Q: The target is an XRE-family HTH domain transcriptional regulator from Rhodobacterales, possibly one domain of it: MLHRKLKEARLGAGLTMEAAAEKLSLTQSTISRIEAGDTGVTSQRLVDLASAYGVSPSALLDGSVVRSMSETDLDRLGMVIEFVEASLADAKPRPQPSQIKDVVVTIFKQETAIAWETGASFDPSRYQDLVALLFKQKGQAR

The starting minibinder is: SRELERPILSITRQLKRIAEAKDKAAGGDKKEDARIRQYLKSQVRVLLHLAAGDEEADVDAVIRAY

Predicted structure:
Amino acid sequence: MLHRKLKEARLGAGLTMEAAAEKLSLTQSTISRIEAGDTGVTSQRLVDLASAYGVSPSALLDGSVVRSMSETDLDRLGMVIEFVEASLADAKPRPQPSQIKDVVVTIFKQETAIAWETGASFDPSRYQDLVALLFKQKGQAR
Amino acid sequence: SRELERPILSITRQLKRIAEAKDKAAGGDKKEDARIRQYLKSQVRVLLHLAAGDEEADVDAVIRAY
Repeated sequence: MLHRKLKEARLGAGLTMEAAAEKLSLTQSTISRIEAGDTGVTSQRLVDLASAYGVSPSALLDGSVVRSMSETDLDRLGMVIEFVEASLADAKPRPQPSQIKDVVVTIFKQETAIAWETGASFDPSRYQDLVALLFKQKGQAR
Repeated sequence: SRELERPILSITRQLKRIAEAKDKAAGGDKKEDARIRQYLKSQVRVLLHLAAGDEEADVDAVIRAY
């Protein structure tokens, strides 16, 4: 539904409800009601929301959301890649590329959600124990 | 997922033991206790997604069970 796609687009743009409201000259309450489906969205408001979130209005209506990555998102991805690669230095055997990709993507997605909700930057120590256990035991059996 | 694979169960238990050891070392500091708990949840959530793709898993229930 459109209201859920609008929430996804806001999160993809790295905006809190407060930041989105400021950008759009709306209240946080208005953003919340729109995303809950409690109020309708005019064509003009849809265009304004899509523009603020960096997506096309047609992508929202078709159920696909195309997001541009911010410089901050790219920096976070780089930090996750560096962290995972550092954790692989002593892995024997080295995990398959697809397993490494899954770990990178999954951590990046979670850290992006944390950054959008809280403003917290990527903290590698959050995953240090998990990654050590994952790569220490069976890099190929995942 | 109703059933977790044996490796997921083992890793979850090990993560819990590590978190408990860190909590003991924190000596009752409520801020550090909260951080340790949040980190455990974040790690288990990633683990469950990697194993089963289950983004809606009840992470708290898994931590309690294992």

A: All structures and outcomes here are computed predictions, with no experimental confirmation.

Q: Would swapping the starting design, our first reference, for the Gln43→Asp variant improve binding?

A: No, a large setback is predicted. Gln43, on the binder's second helix, lies against the target's Arg126, Tyr127 and Leu130 and hydrogen-bonds to the Leu130 backbone. With Asp, no reliable complex emerges. A shorter, charged side chain probably cannot reproduce those contacts.

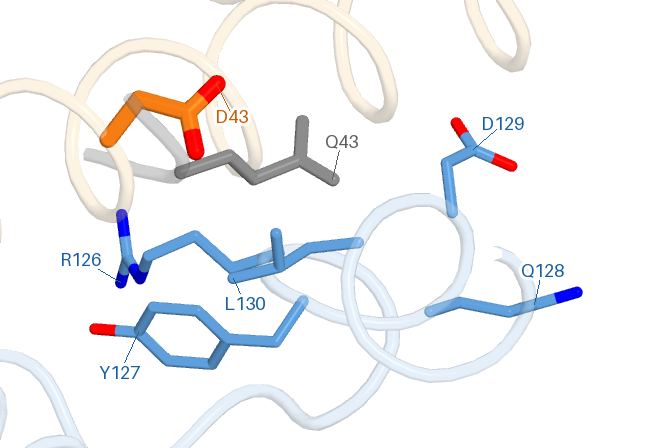
Gln43→Asp overlaid on the reference pose, with the old side chain gray, the new one orange, and target residues including Arg126, Tyr127 and Leu130 blue. The close-ups each come from a single predicted structure, whose polar contacts are dashed; some don't hold up in repeat predictions, and the text doesn't count them.

Q: Is Leu15→Gly with Gln43→Ala likely to strengthen binding?

A: No, it is expected to weaken it greatly, and the binder's placement becomes uncertain. Leu15, on the binder's first helix, normally touches target Asp129, Leu130 and Leu133. Glycine removes that side chain, while alanine lacks Gln43's hydrogen-bonding amide. Either loss could be responsible.

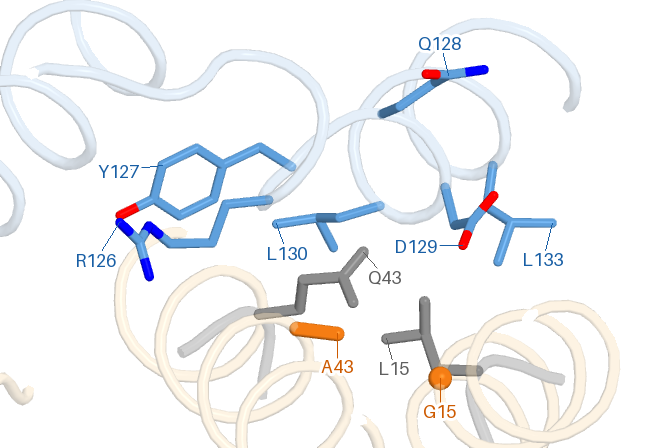
Leu15→Gly and Gln43→Ala overlaid near target Arg126, Leu130 and Leu133.

Q: Where does the variant with Leu15→Val and Ile18→Leu land relative to the reference?

A: Far below it in predicted binding, with no dependable pose. In the reference, binder Ile18 joins Leu15 against target Asp129. Both replacements remain hydrophobic, which suggests that reach and branching matter in at least one of these positions.

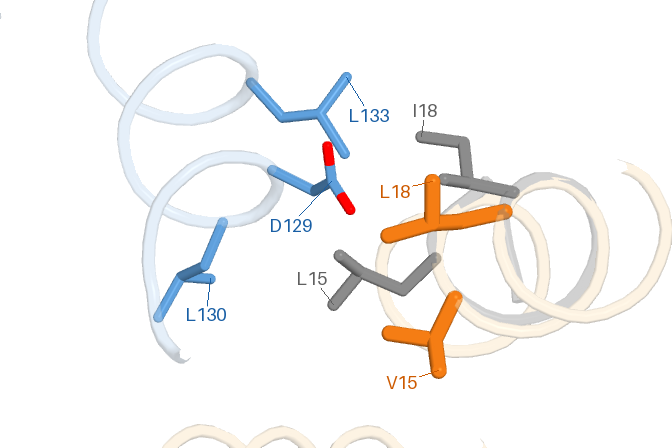
Leu15→Val and Ile18→Leu overlaid near target Asp129, Leu130 and Leu133.

Q: Does Tyr39→Asn with Ser42→Tyr make the binder bind better?

A: Yes, predicted binding goes up, and this becomes the reference. On the second helix, Asn39 keeps contact with target Arg126 but gives up Ser125 and a hydrogen bond to Asp123. Tyr42 retains serine's Arg126 contact and backbone hydrogen bond to target Gln110, and adds packing against Gln110 and Ile114. Binder Arg45 now meets Gln110 too. The ring's wider coverage plausibly helps, though the two replacements are not separated here.

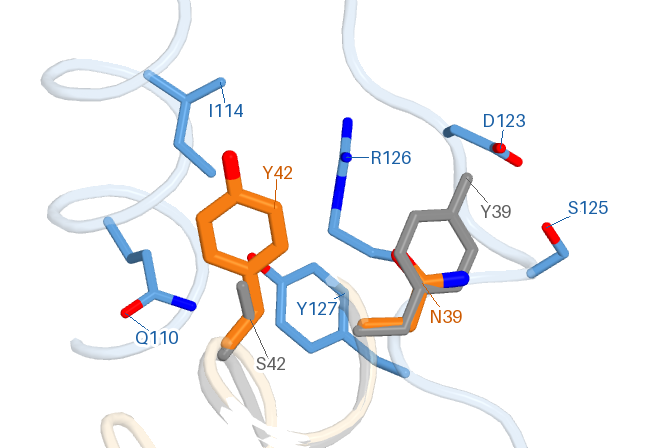
Tyr39→Asn and Ser42→Tyr with target Gln110, Ile114, Asp123 and Arg126.

Q: Good or bad for binding: Tyr42→Gln with Leu47→Phe?

A: Very bad, by prediction, and no convincing complex forms. Glutamine lacks the ring that covers target Gln110, Ile114 and Arg126, while phenylalanine adds bulk where binder Leu47 meets target Leu130. Lost packing or crowding could each explain it.

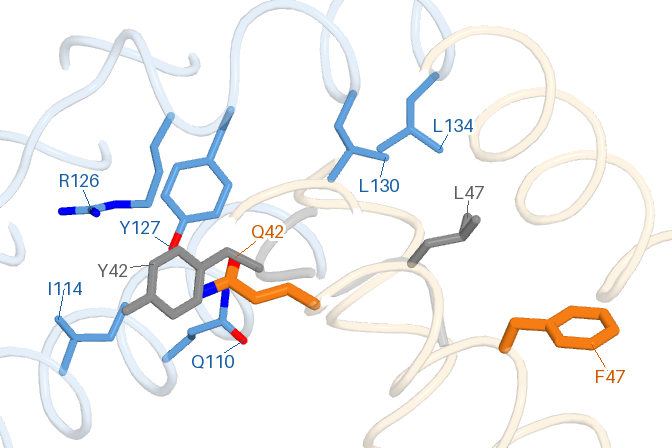
Tyr42→Gln and Leu47→Phe overlaid near target Gln110, Ile114, Arg126 and Leu130.

Q: Does Gln14→Phe with Asn39→Leu reduce affinity?

A: Yes, computed affinity drops sharply. In the reference, binder Gln14 on the first helix rests on target Leu133, and Asn39 on target Arg126. Both polar amides become hydrophobic groups, but the resulting pose is too uncertain to show which matters.

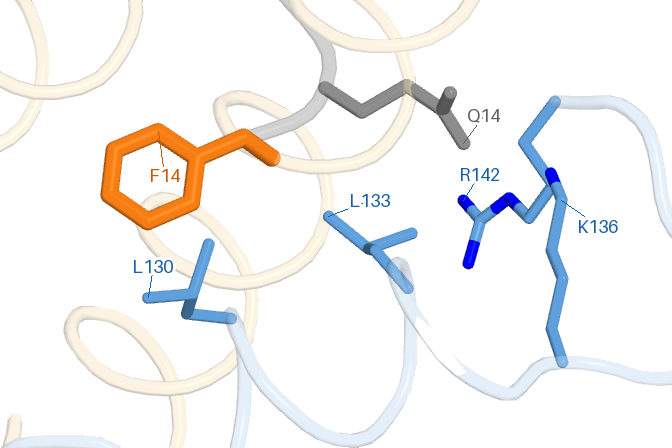
Gln14→Phe overlaid near target Leu130, Leu133 and Lys136.

Q: Would adopting Thr12→Ala with Arg45→His improve on the reference?

A: No, the prediction is a major setback, without a trustworthy pose. Binder Thr12 has no consistent target contact, whereas Arg45 leans on target Gln110. Histidine may fall short of that contact, or alanine may alter the binder internally. The contacts do not explain so large a loss.

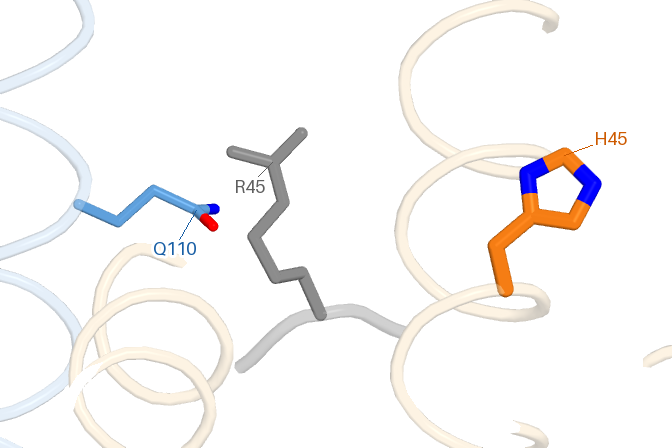
Arg45→His overlaid near target Gln110.

Q: Is Asn39→Asp with Leu50→Tyr likely to strengthen binding?

A: No, it is predicted to weaken it. Asp39 still touches target Arg126, with no salt bridge evident despite the opposite charges. Leu50, late in the second helix, sits against target Asp102, Val103 and Thr106. Tyrosine keeps the first two but trades Thr106 for Leu134, so a large ring may fit this patch less well.

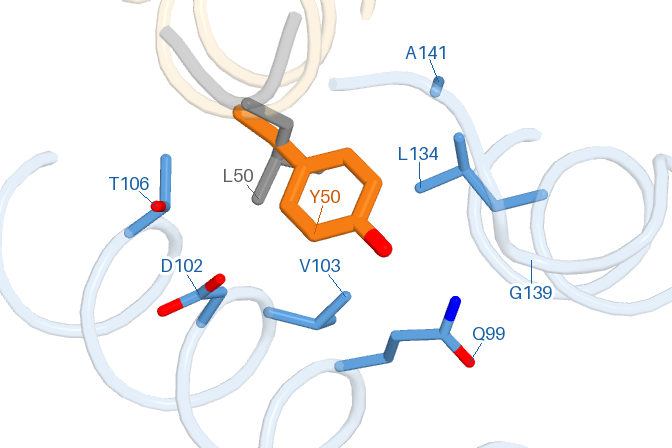
Leu50→Tyr with target Asp102, Val103, Thr106 and Leu134.

Q: Where does Leu47→Val with Leu50→Pro land relative to the reference?

A: Far below it in the predictions, with no settled placement. Valine shortens the side chain facing target Leu130. Proline removes the leucine serving target Asp102, Val103 and Thr106 and, lacking a backbone amide hydrogen, may also distort the helix.

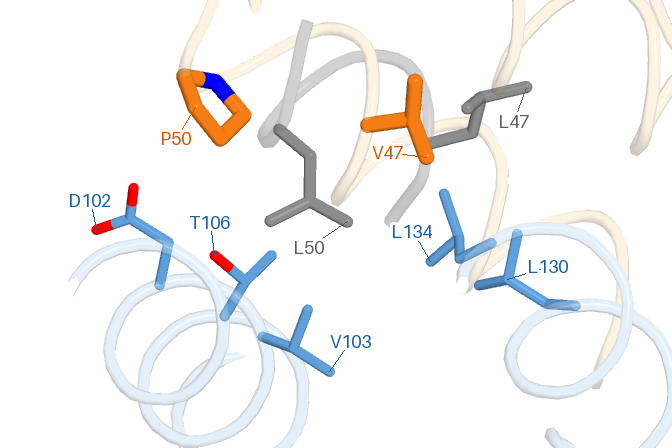
Leu47→Val and Leu50→Pro overlaid near target Val103, Thr106 and Leu130.

Q: Does Gln14→Leu alone make the binder bind better?

A: No, modelled binding is much worse, and the complex is no longer well defined. Leucine might seem a natural partner for target Leu133, yet glutamine is strongly preferred. Its polar tip or its shape may matter, although its Leu133 contact does not reveal why.

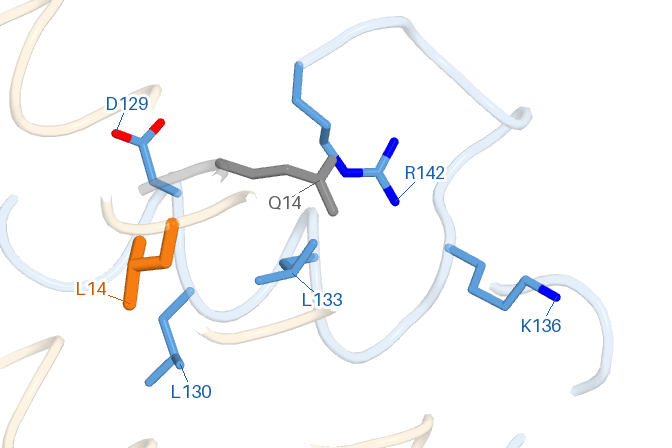
Gln14→Leu with target Asp129, Leu133 and Lys136.

Q: Good or bad for binding: Gln14→Ile with Leu15→Glu?

A: Predicted to be very bad, with no credible pose. The binder again loses Gln14, and glutamate brings a negative charge to where Leu15 meets the target's acidic Asp129 and nonpolar Leu130 and Leu133. Repulsion and the cost of burying a charge may both contribute.

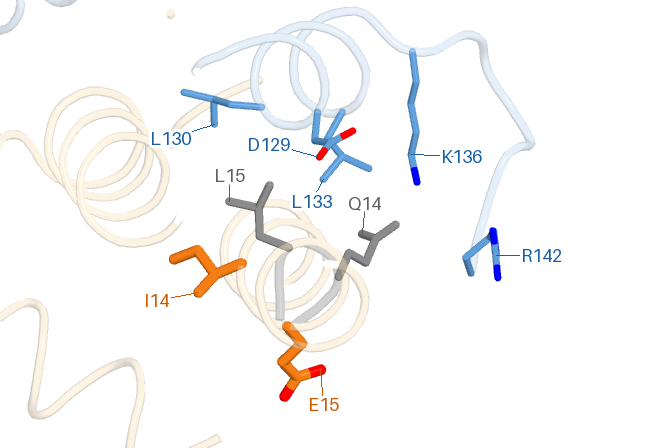
Gln14→Ile and Leu15→Glu overlaid near target Asp129, Leu130 and Leu133.

Q: Does Glu5→Arg reduce affinity?

A: No, computed affinity seems steady, and the reference keeps Glu5. Neither side chain makes lasting target contact from this spot early in the first helix, which probably explains why reversing the charge matters so little.

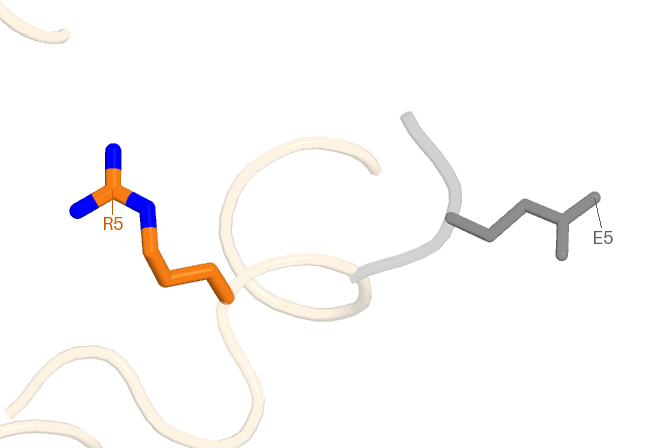
Glu5→Arg, with no target residue close enough to draw.

Q: Would swapping the reference for the His49→Ile variant improve binding?

A: Yes, an improvement is predicted, and Ile49 is carried forward. Both side chains reach target Thr106 from the second helix, but nonpolar isoleucine may fit better against the threonine's methyl group. The gain comes even though binder Arg45 loses its contact with target Gln110.

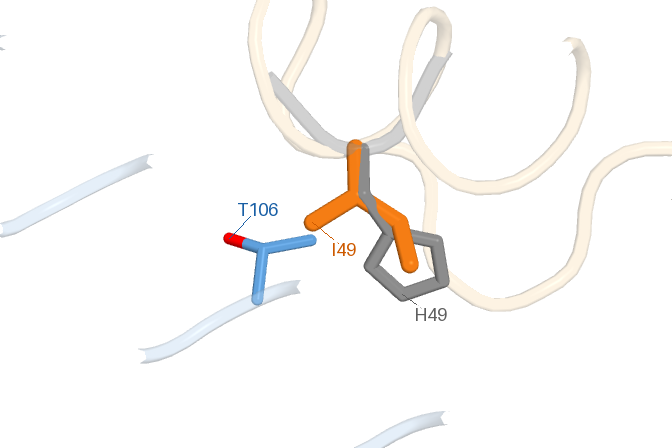
His49→Ile with target Thr106.

Q: Is Arg35→Lys with Leu50→Phe likely to strengthen binding?

A: No, predicted binding weakens greatly, and the pose shifts. Binder Arg35 grazes target Ser125, while lysine finds no regular partner. Phe50 keeps target Asp102 and Val103 but exchanges Thr106 for Leu134, just as tyrosine does. That repetition suggests rings suit position 50 poorly, although neither is tried alone.

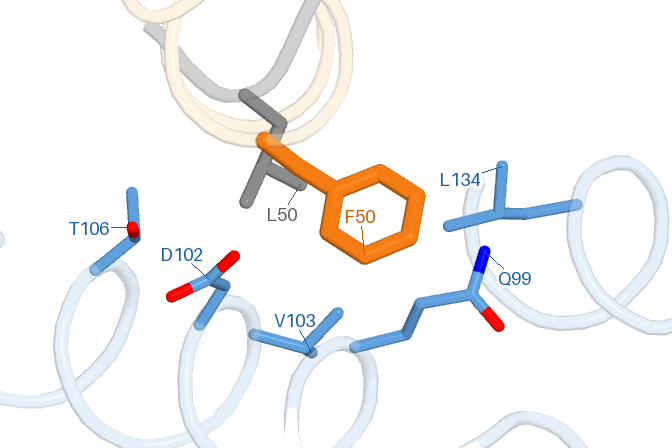
Leu50→Phe with target Asp102, Val103, Thr106 and Leu134.

Q: Where does Ile49→Asn with Glu56→Tyr land relative to the reference?

A: Below it in modelled binding. Asn49 only brushes target Thr106, and the return of binder Arg45 to target Gln110 does not compensate. Position 56, in a binder loop, has no persistent target contact either way, so looser packing at 49 is the likelier cause.

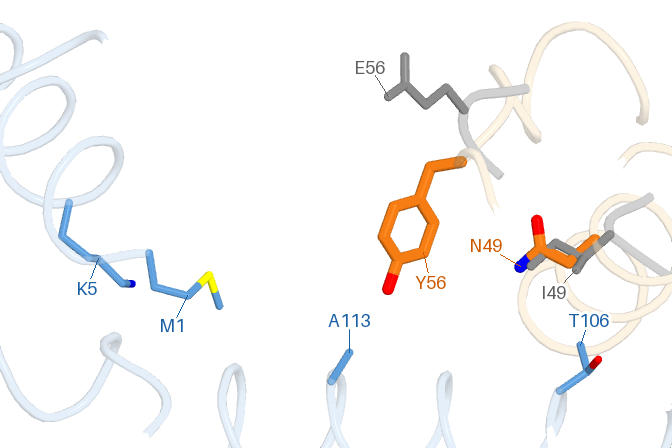
Ile49→Asn and Glu56→Tyr with target Met1, Lys5, Thr106 and Ala113.

Q: Does Ser1→Arg with Tyr42→Ser make the binder bind better?

A: No, it is expected to bind worse. The binder's first residue does not engage the target in either form. Ser42 touches target Arg126 and Tyr127, but loses the packing against Gln110 and Ile114 and the backbone hydrogen bond to Gln110. This supports the idea that the tyrosine ring is useful.

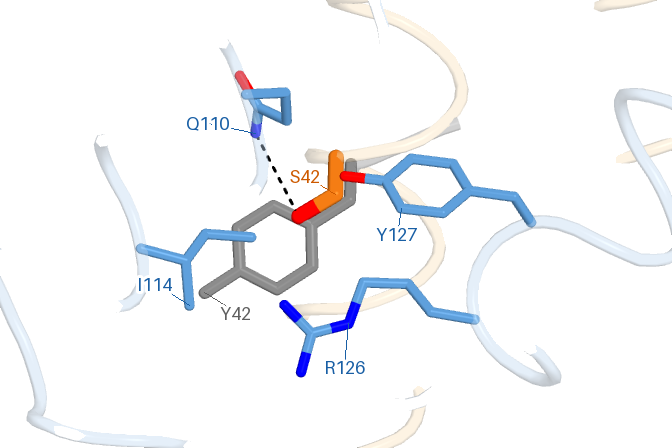
Tyr42→Ser with target Gln110, Ile114, Arg126 and Tyr127.

Q: Good or bad for binding: Pro7→Tyr with Asp23→Val?

A: Good, according to the prediction, and both first-helix replacements enter the reference. Unlike proline, Tyr7 makes glancing contact with target Leu134. Position 23 has no stable target contact before or after, and binder Leu47 loses touch with target Leu130. These contacts hardly explain the gain, though removing proline may steady the helix.

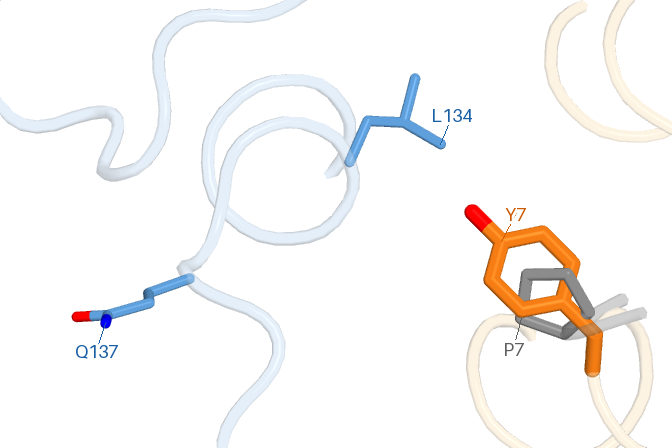
Pro7→Tyr with target Leu134 and Gln137.

Q: Does Tyr7→Phe with Val46→Ser reduce affinity?

A: Yes, predicted affinity falls steeply. Binder Val46 nestles among target Thr106, Tyr127 and Leu130, and serine trades that packing for a hydrogen bond to Gln110. Binder Gln43 also loses target Tyr127. Phe7 settles against target Leu134 and Leu47 regains target Leu130, but these gains probably cannot offset the missing hydrophobic side chain at 46.

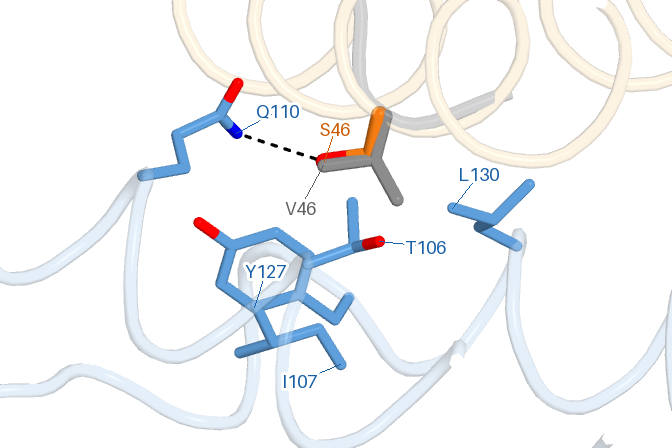
Val46→Ser with target Thr106, Gln110, Tyr127 and Leu130.

Q: Would swapping the reference for the Leu15→Phe variant improve binding?

A: No, a large setback is computed, and the binder cannot be placed reliably. Phenylalanine is still hydrophobic, but its ring may be too bulky for the space leucine occupies against target Asp129, Leu130 and Leu133. A need for leucine's particular shape would also fit the variants carrying glycine, valine and glutamate here.

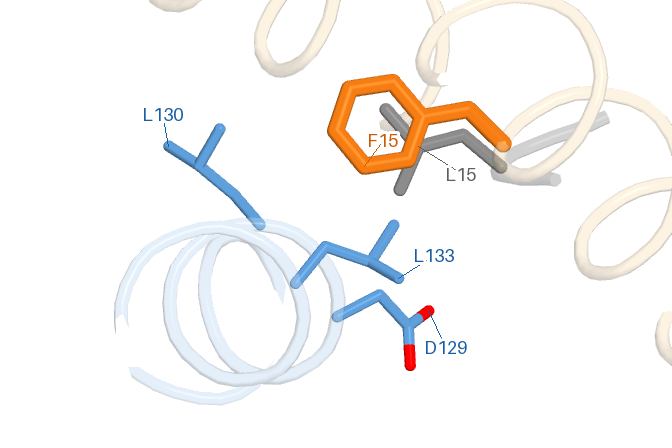
Leu15→Phe overlaid near target Asp129, Leu130 and Leu133.

Q: Which design is best overall?

A: The one carrying Pro7→Tyr, Asp23→Val, Tyr39→Asn, Ser42→Tyr and His49→Ile. Its predicted binding is far better than the starting design's, and its interface is modelled with confidence. Its sequence is: SRELERYILSITRQLKRIAEAKVKAAGGDKKEDARIRQNLKYQVRVLLILAAGDEEADVDAVIRAY

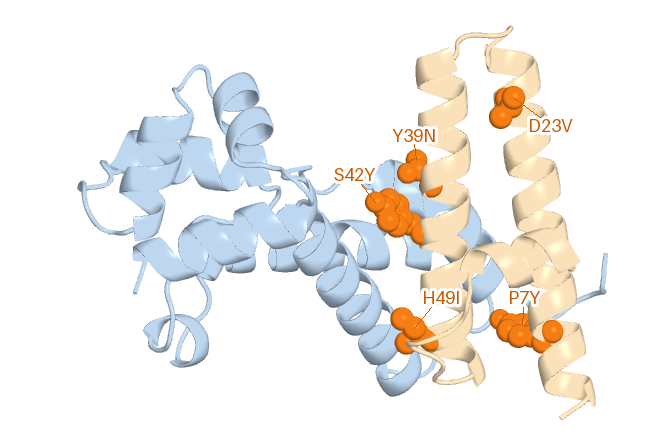
The whole final complex, with the target pale blue, the binder pale orange and side chains that differ from the start as orange spheres.

Q: What does this target want from a binder?

A: The predictions favor closely fitted side chains on two helices. On the binder's first helix, Leu15 covers target Asp129, Leu130 and Leu133. Ile11 and Gln14 add contact with Leu133, Ile18 rests on Asp129, and the positive Lys22 forms a salt bridge with that aspartate.

On the second helix, they favor Gln43's amide for hydrogen bonding to the target's Leu130 backbone, and the Tyr42 ring across target Gln110, Ile114 and Arg126. Aliphatic Val46, Ile49 and Leu50 gather around target Thr106. Earlier along that helix, binder Arg35 forms a salt bridge with target Asp123 in the final model, and Asn39 hydrogen-bonds to target Arg126.

Single replacements argue against Asp at binder position 43, Leu at 14 and Phe at 15. Paired replacements suggest, less firmly, avoiding small or charged residues at 15, small polar residues at 42, 46 and 49, aromatic rings at 50, and proline within the helices. Extra hydrophobic surface appears favored only where its shape fits the target.